The target is a DUF3850 domain-containing protein from Bacillota.

Target sequence: MKEHSLKLRQPYYADVESGKKTFEIRKADRNYEVGDVLILEEVECANDLSYRFTGRNLLRRIVYITDFMQRAGYVVLGLEPYCDDYNVGSESLTTVDEVTAYDPHVDKV

Starting nanobody, numbered sequentially along the chain: QVQLVESGGGLVQAEGSLRLSCLVSGDVKRIILLGWYRQAPGKQREFVARITSDDNIVYADSVRGRFTISKDNSKKTLYLQMGSLQPEDTAVYYCRLWNSRSYWGQGTQVTVSS

Backbone model:
């Protein structure tokens, strides 16, 4: 698993943060692989075209990669929120009594 | 449970140096991104520096060349070496860990007298 730091301008950063934008289109100037982590760093662009880091960051995991119909040298990265690895409880996979688990937010409606 | 504990703050004269430490403890399987932030009285918390697991480093412009971020993976400790300190560096300094969520330390006070 590799980590890739990428700058992301404020309007696009906000869209990723909200979950509206679930992808990135980037030059394939590095080896992106499914399972890799993106560190998306918010930047603001000043009038002199310089970038300033705002200090906000998001972590995303690459779950899909395609260059279909892209300009040569560009890829589309499908993203999900990054979650740490964890043990899956073996009991949750063998318990059939939980098929219709009650959820007061869902079941009340 | 993840905890971050900062230390090394204090009172120092202008042009002096301090080294901050942040111990990461608890059930953390992978540390991808660690950073320092600061908050001066009456101001919003601002970015200082961050370091990735593979030692990629970014600094805020206001501290570049004066501060050095580093880590010791075996000790799960993040450091900030602060040099050429000025009164405007006076703030509470916070350690931050990015994971599936963001974790913050309680902060350590740095006061730079003129």

All structures and outcomes described here were predicted by computer, and none was measured in an experiment.

The first variant combined R30T and L33M in the nanobody's CDR1 with S53D in CDR2. R30 had rested against target M1, L33 had touched target N57, and S53 had hydrogen-bonded to target E3. The result was a large predicted loss, with no reliable placement on the target. Putting a carboxylate beside E3 may have turned a hydrogen bond into repulsion, although the other mutations could also have contributed.

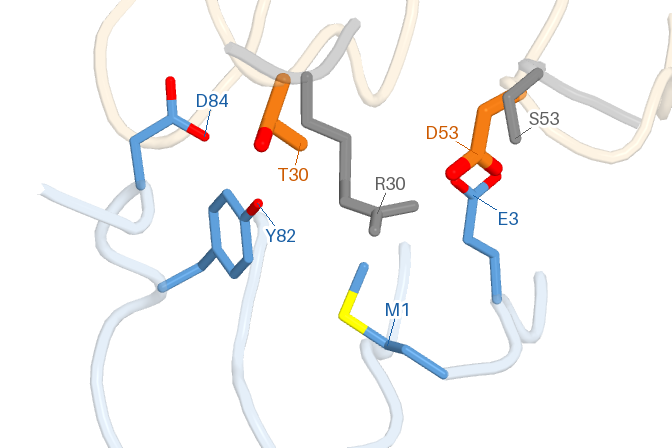
R30T and S53D on the earlier design's pose near target M1, E3, Y82 and D84, with old side chains gray, new ones orange and target residues blue. These views use one predicted model apiece and draw its polar contacts as dashes; the description keeps to bonds found in a majority of the models.

Next, the starting design received R30K, I32Q and T52R. Besides the contact of R30 with target M1, these affected I32, nestled among target E3, V37, I39, L59 and Y82, and T52, which touched target I39. A large predicted loss followed, and the binding mode became uncertain. This patch is mostly hydrophobic, so it may have been a poor home for a polar glutamine or a long, charged arginine.

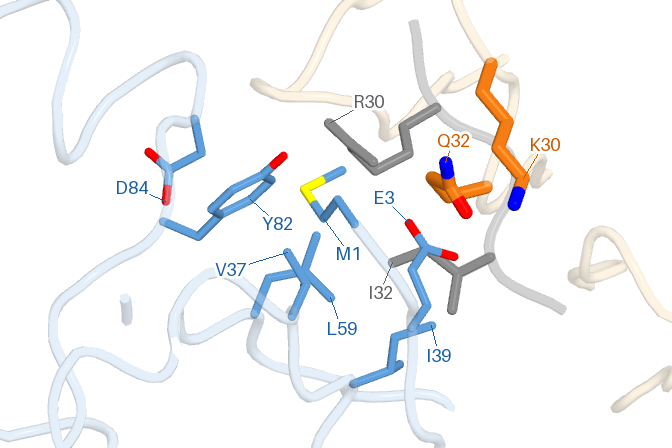
I32Q and R30K with target M1, E3, V37, I39, L59 and Y82.

S53N and D54V changed neighbors in CDR2, where S53 hydrogen-bonded to target E3 and D54 held a like charge close to it. This variant brought a large predicted loss and could not be positioned with confidence. Removing a repulsion might have been expected to help, so the contacts do not explain the result.

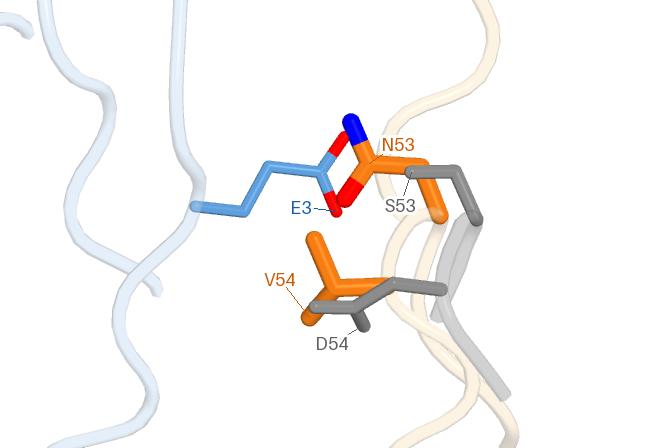
S53N and D54V on the earlier design's pose beside target E3.

I32T, R50N and S100Q touched all three CDRs. I32 had occupied the hydrophobic patch around target I39 and L59, R50 had formed a salt bridge with target E41, and S100 had lain against target C83. Again the predicted loss was large, with no dependable pose. Threonine offers less nonpolar surface and asparagine cannot form a salt bridge, and either could have mattered.

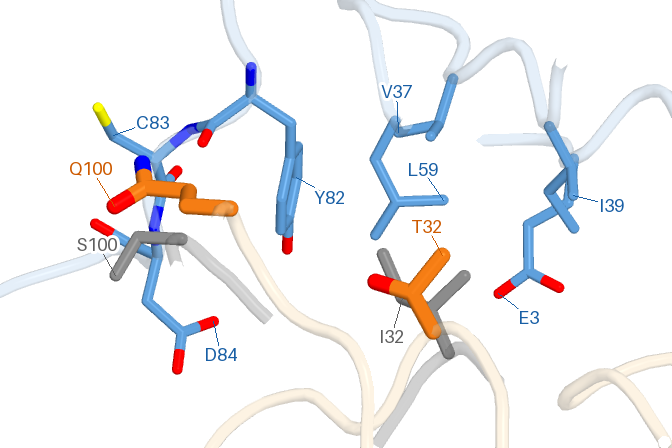
I32T and S100Q on the earlier design's pose near target V37, I39, L59, Y82 and C83.

R30L and N99L put leucine in place of an arginine that contacted target M1 and a CDR3 asparagine that hydrogen-bonded to target D84. The pair produced a large predicted loss and left the complex poorly defined. Both sites lie near acidic target residues, which may have been unfavorable company for large hydrophobic side chains.

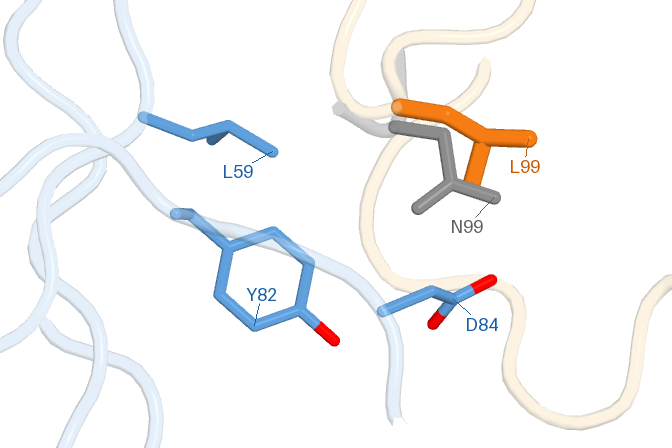
N99L on the earlier design's pose with target L59, Y82 and D84.

Another variant carried K29R, R50L and V58Y. K29 had lain along target D85 and Y86, R50 had paired with target E41, and V58 had leaned on target F53. It too suffered a large predicted loss, without a credible pose. As with the R50N variant, the salt bridge was no longer possible, though a bulky tyrosine at 58 was another suspect.

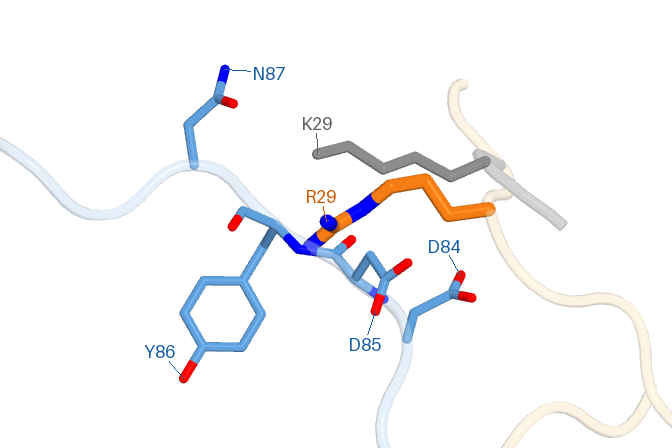
K29R on the earlier design's pose near target D84, D85, Y86 and N87.

W98L and S100A both trimmed CDR3, where W98 had covered target N57 and L59 and S100 had touched target C83. This gave a large predicted gain, and the variant became the running best. The nanobody shifted, with L98 contacting target N57, L58 and L59 and A100 meeting target Y82, C83 and D84. Binder R96 gained a hydrogen bond to target N57, while binder L33 lost contact with that residue. The smaller side chains probably let the loop settle closer to the target, but the credit cannot be divided between them.

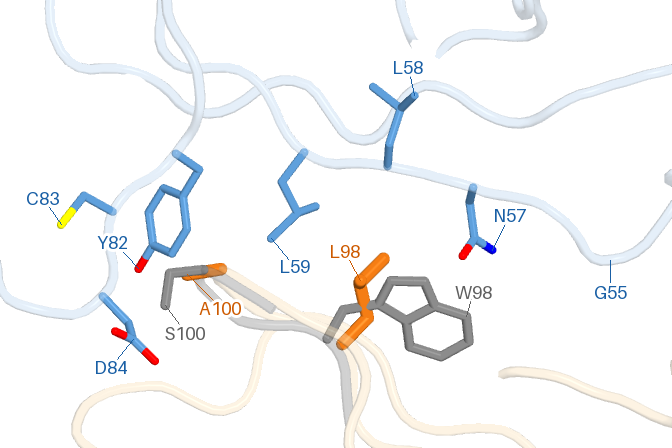
W98L and S100A with target N57, L58, L59, Y82, C83 and D84.

To that design were added I31F, T52L and S53N. I31 had no consistent target contact, T52 touched target I39, and S53 hydrogen-bonded to target E3. A predicted gain made this the running best. F31 also lacked a consistent partner, L52 stayed against I39, N53 only grazed E3, and binder L33 regained target N57. Leucine may suit the hydrophobic I39 better than threonine did, although the contacts reveal little. S53N had also been part of a losing variant, a reminder that a group's outcome is no verdict on each member.

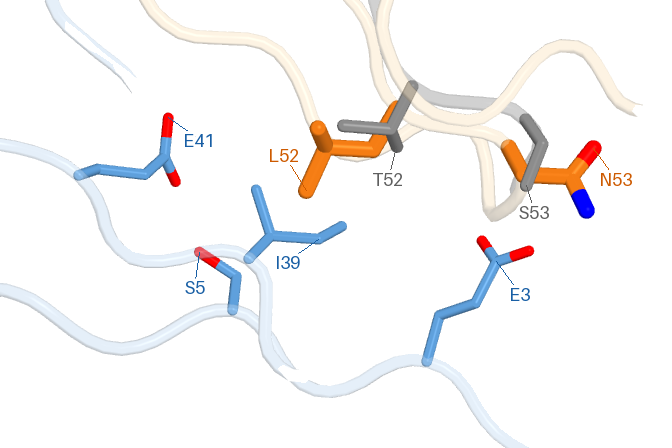
T52L and S53N near target E3, S5, I39 and E41.

N99G and R101K came next, both in CDR3. By this stage N99 only brushed target L59, Y82 and D84, and R101 scarcely reached target D85. The outcome was a predicted gain, and both mutations were carried into the new running best. G99 remained marginal and K101 had no lasting contact, but binder V2 now met target Y86, binder L98 engaged target L58, and binder Y103 hydrogen-bonded to target D84. The benefit therefore looked indirect, perhaps because glycine allowed a backbone shape that positioned its neighbors better.

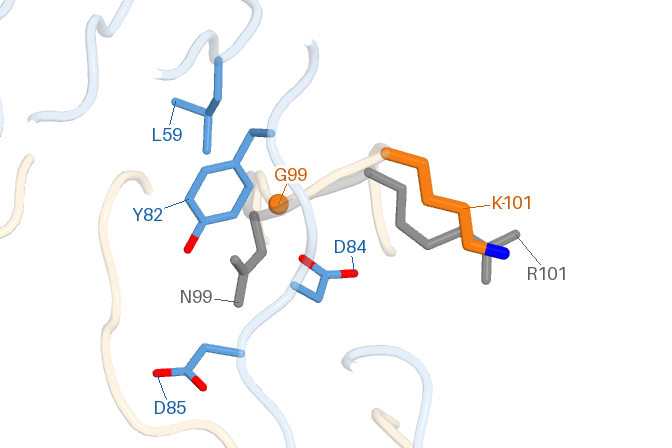
N99G and R101K with target L59, Y82, D84 and D85.

R50K and L98F altered the running best's salt bridge to target E41 and its leucine against target N57, L58 and L59. Together they caused a large predicted loss, and no trustworthy pose emerged. Lysine keeps the charge but lacks arginine's reach and hydrogen-bonding geometry, while a rigid ring may not fit where leucine did.

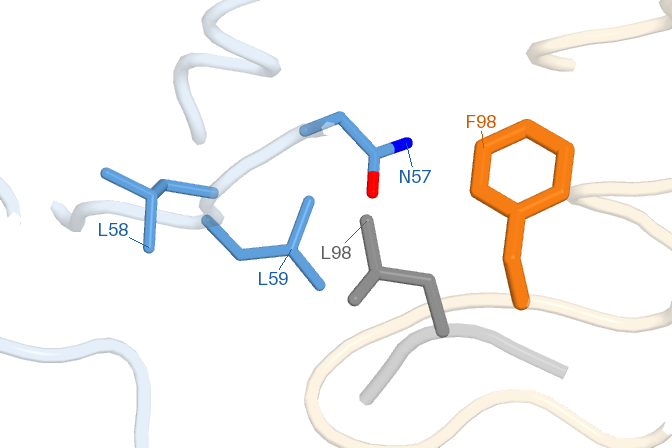
L98F beside target N57, L58 and L59.

I32F, N53S and V58A were then tried together. I32 sat against target E3, I39, L59 and Y82, N53 by now hydrogen-bonded to target E3, and V58 touched target F53. This was a predicted loss. F32 kept its predecessor's partners and added target V37, S53 still bonded to E3, and A58 still touched F53. However, the nanobody moved. Binder F47, D61 and A100 picked up target F53, R52 and D84, respectively, while binder V2, L33 and L52 lost target Y86, N57 and I39. The mutated sites seemed to keep their local contacts at the expense of the wider fit.

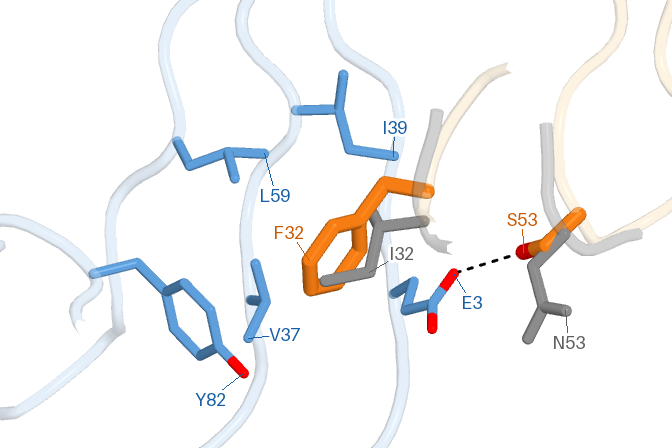
I32F and N53S with target E3, V37, I39, L59 and Y82.

L52Y and L98W placed aromatic rings where leucines had met target I39 and the target strand from N57 to L59. The predicted loss was large, and the nanobody's position became unreliable. Tryptophan at 98 had been compatible with the starting pose, so its return may have undone the closer fit of CDR3, with tyrosine possibly adding crowding at 52.

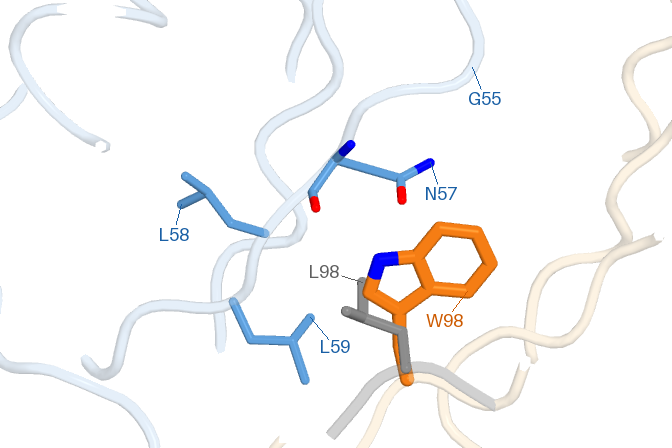
L98W on the earlier design's pose near target G55, N57, L58 and L59.

The following variant joined L33H, L98I and G99F. L33 had touched target N57, L98 had spanned target N57 to L59, and G99 had made only glancing contact around target Y82. A large predicted loss resulted, with no convincing arrangement of the chains. Isoleucine branches closer to the backbone than leucine, and phenylalanine lacks glycine's freedom, so CDR3 may have been distorted. The histidine's part could not be separated.

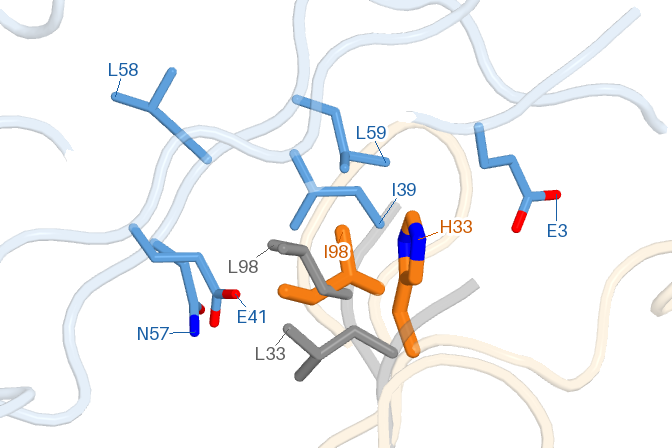
L98I and L33H on the earlier design's pose with target I39, E41, N57, L58 and L59.

V28F, L52V and Y103F replaced a CDR1 valine that just reached target Y86, the leucine on target I39, and a tyrosine that lay against target D84 and hydrogen-bonded to both D84 and Y86. These mutations led to a large predicted loss and an unresolved binding mode. Phenylalanine lacks tyrosine's hydroxyl, but added bulk at 28 or shorter reach at 52 could have mattered as much or more.

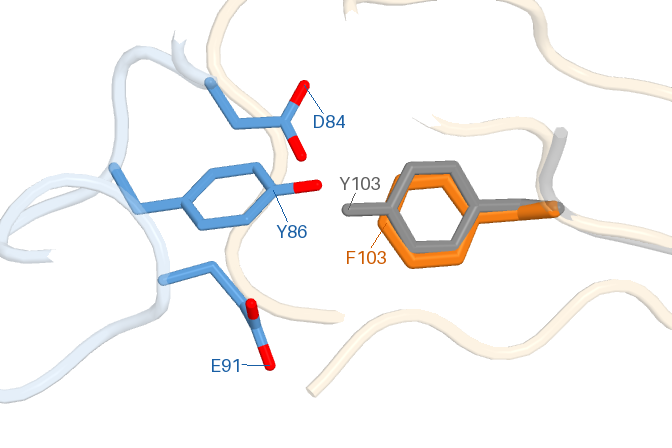
Y103F on the earlier design's pose near target D84, Y86 and E91.

I32L and L98E changed the aliphatic residues that shared target L59, with I32 also touching target E3, I39 and Y82, and L98 also touching target N57 and L58. The variant showed a large predicted loss. In a shifted pose, L32 retained only E3 and E98 hardly reached N57. Binder A100 gained target D84, but binder V2, L33 and L52 lost their partners. A charge at a largely hydrophobic site was the likelier culprit, although leucine's different shape may also have counted.

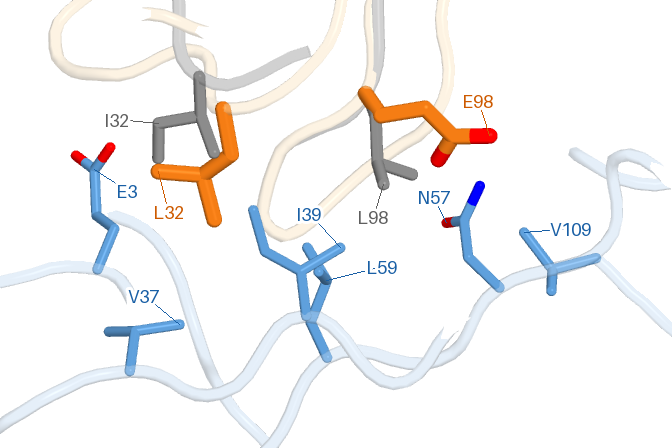
I32L and L98E near target E3, I39, N57 and L59, with the old binder laid onto the new pose.

R50N was next paired with L98F, again changing the residues that met target E41 and target N57 to L59. The prediction was a large loss, with the nanobody's placement in doubt. Since L98F had fared similarly alongside R50K, phenylalanine could explain both results. Yet every variant that replaced R50 had also lost heavily, so neither position could be singled out.

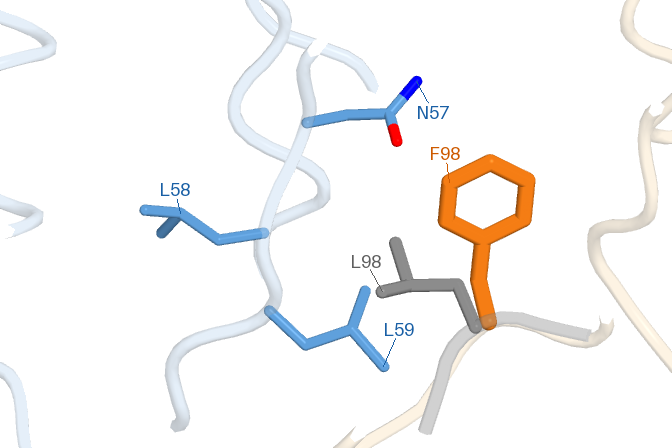
L98F on the earlier design's pose with target N57, L58 and L59.

N53S and V58A returned, this time with G99S. The old residues had hydrogen-bonded to target E3, touched target F53 and skimmed target L59, Y82 and D84, respectively. The combination yielded a predicted loss. S53 and A58 kept their partners, and S99 only brushed L59. As before, the pose shifted, bringing binder F47 to target F53 and binder D61 to target R52 while separating binder V2 from target Y86. Binder R30 also left target M1, and binder Y103 lost its bond to target D84. The repeated shift implicated the shared mutations, perhaps because a smaller residue at 58 let the framework tip toward F53.

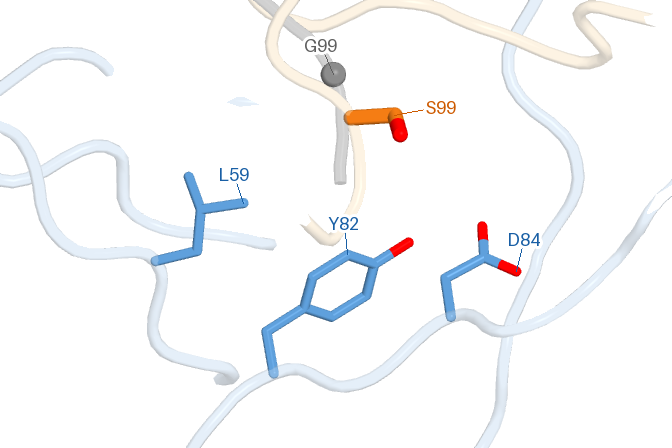
G99S with target L59, Y82 and D84.

R30H and L33Y both lay in CDR1. In the running best, R30 touched target M1 and formed a salt bridge with target E3, while L33 contacted target N57. A predicted loss was the result. H30 hydrogen-bonded to E3, Y33 touched and hydrogen-bonded to N57, and binder R96 gained a bond to the backbone of target G55. These additions apparently did not make up for losing the M1 contact and the charge pair, as histidine is shorter than arginine and mostly neutral.

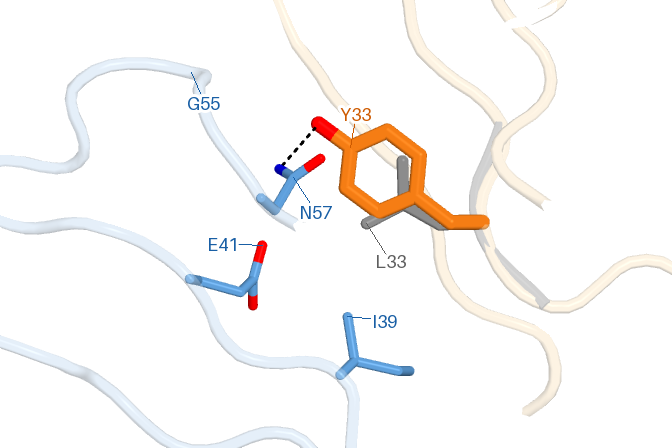
L33Y near target I39, E41, G55 and N57, with the old binder laid onto the new pose.

L98A and Y103G cut back the leucine lying along target N57 to L59 and the tyrosine bonded to target D84 and Y86. This amounted to a predicted loss. The pose moved, A98 kept only L59, and G103 had no persistent contact. Binder L52 left target I39, and binder R96 lost its hydrogen bonds to target N57. The removed side chains had probably helped hold their neighbors in place. Still, the setback was milder than with the Y103F variant, suggesting that the missing hydroxyl alone did not explain that earlier loss.

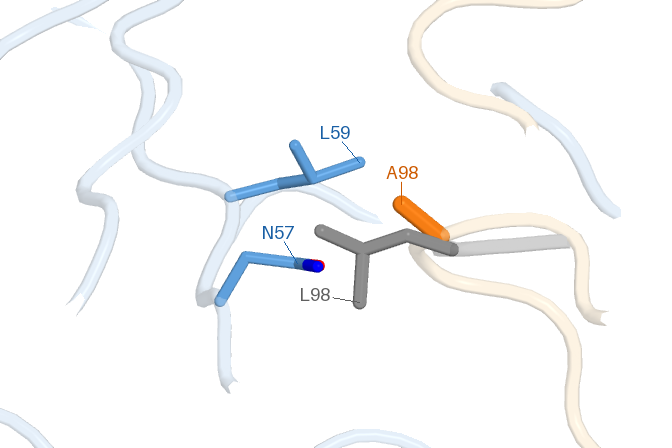
L98A with target N57 and L59, with the old binder laid onto the new pose.

The best design overall was the one reached with N99G and R101K, which also carried I31F, T52L, S53N, W98L and S100A. It represented a large predicted gain over the start, and its interface was modelled with confidence.

Final nanobody: QVQLVESGGGLVQAEGSLRLSCLVSGDVKRFILLGWYRQAPGKQREFVARILNDDNIVYADSVRGRFTISKDNSKKTLYLQMGSLQPEDTAVYYCRLLGAKSYWGQGTQVTVSS

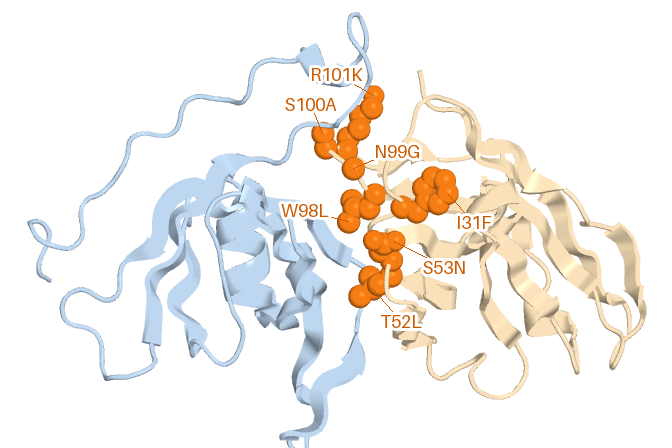
The whole final complex, with the target pale blue, the binder pale orange and side chains that differ from the start as orange spheres.

For this target, the predictions favor medium-sized aliphatic side chains at the center of the interface: binder I32 against target I39, L59 and Y82, binder L52 on target I39, and binder L98 along target N57 to L59. Binder L33 and V58 extend this surface to target N57 and F53, and framework Y37 and F47 meet the target loop around G55.

Around that center, the predictions favor positive charges and hydrogen-bond donors, with binder R30 and N53 facing target E3, binder R50 paired with target E41, and binder R96 bonded to target N57. In CDR3 they favor small residues at 99 and 100, where the A100 backbone bonds to target D84, along with Y103 reaching target D84 and Y86.

The changes to avoid, according to the predictions, are replacing R30 or R50, making 32 polar, putting an aromatic, charged or very small residue at 98, enlarging 99, shrinking 58, and adding an acid at 53 beside target E3. Because every variant changed several residues, these preferences are inferences from combinations and are most persuasive where a pattern recurred.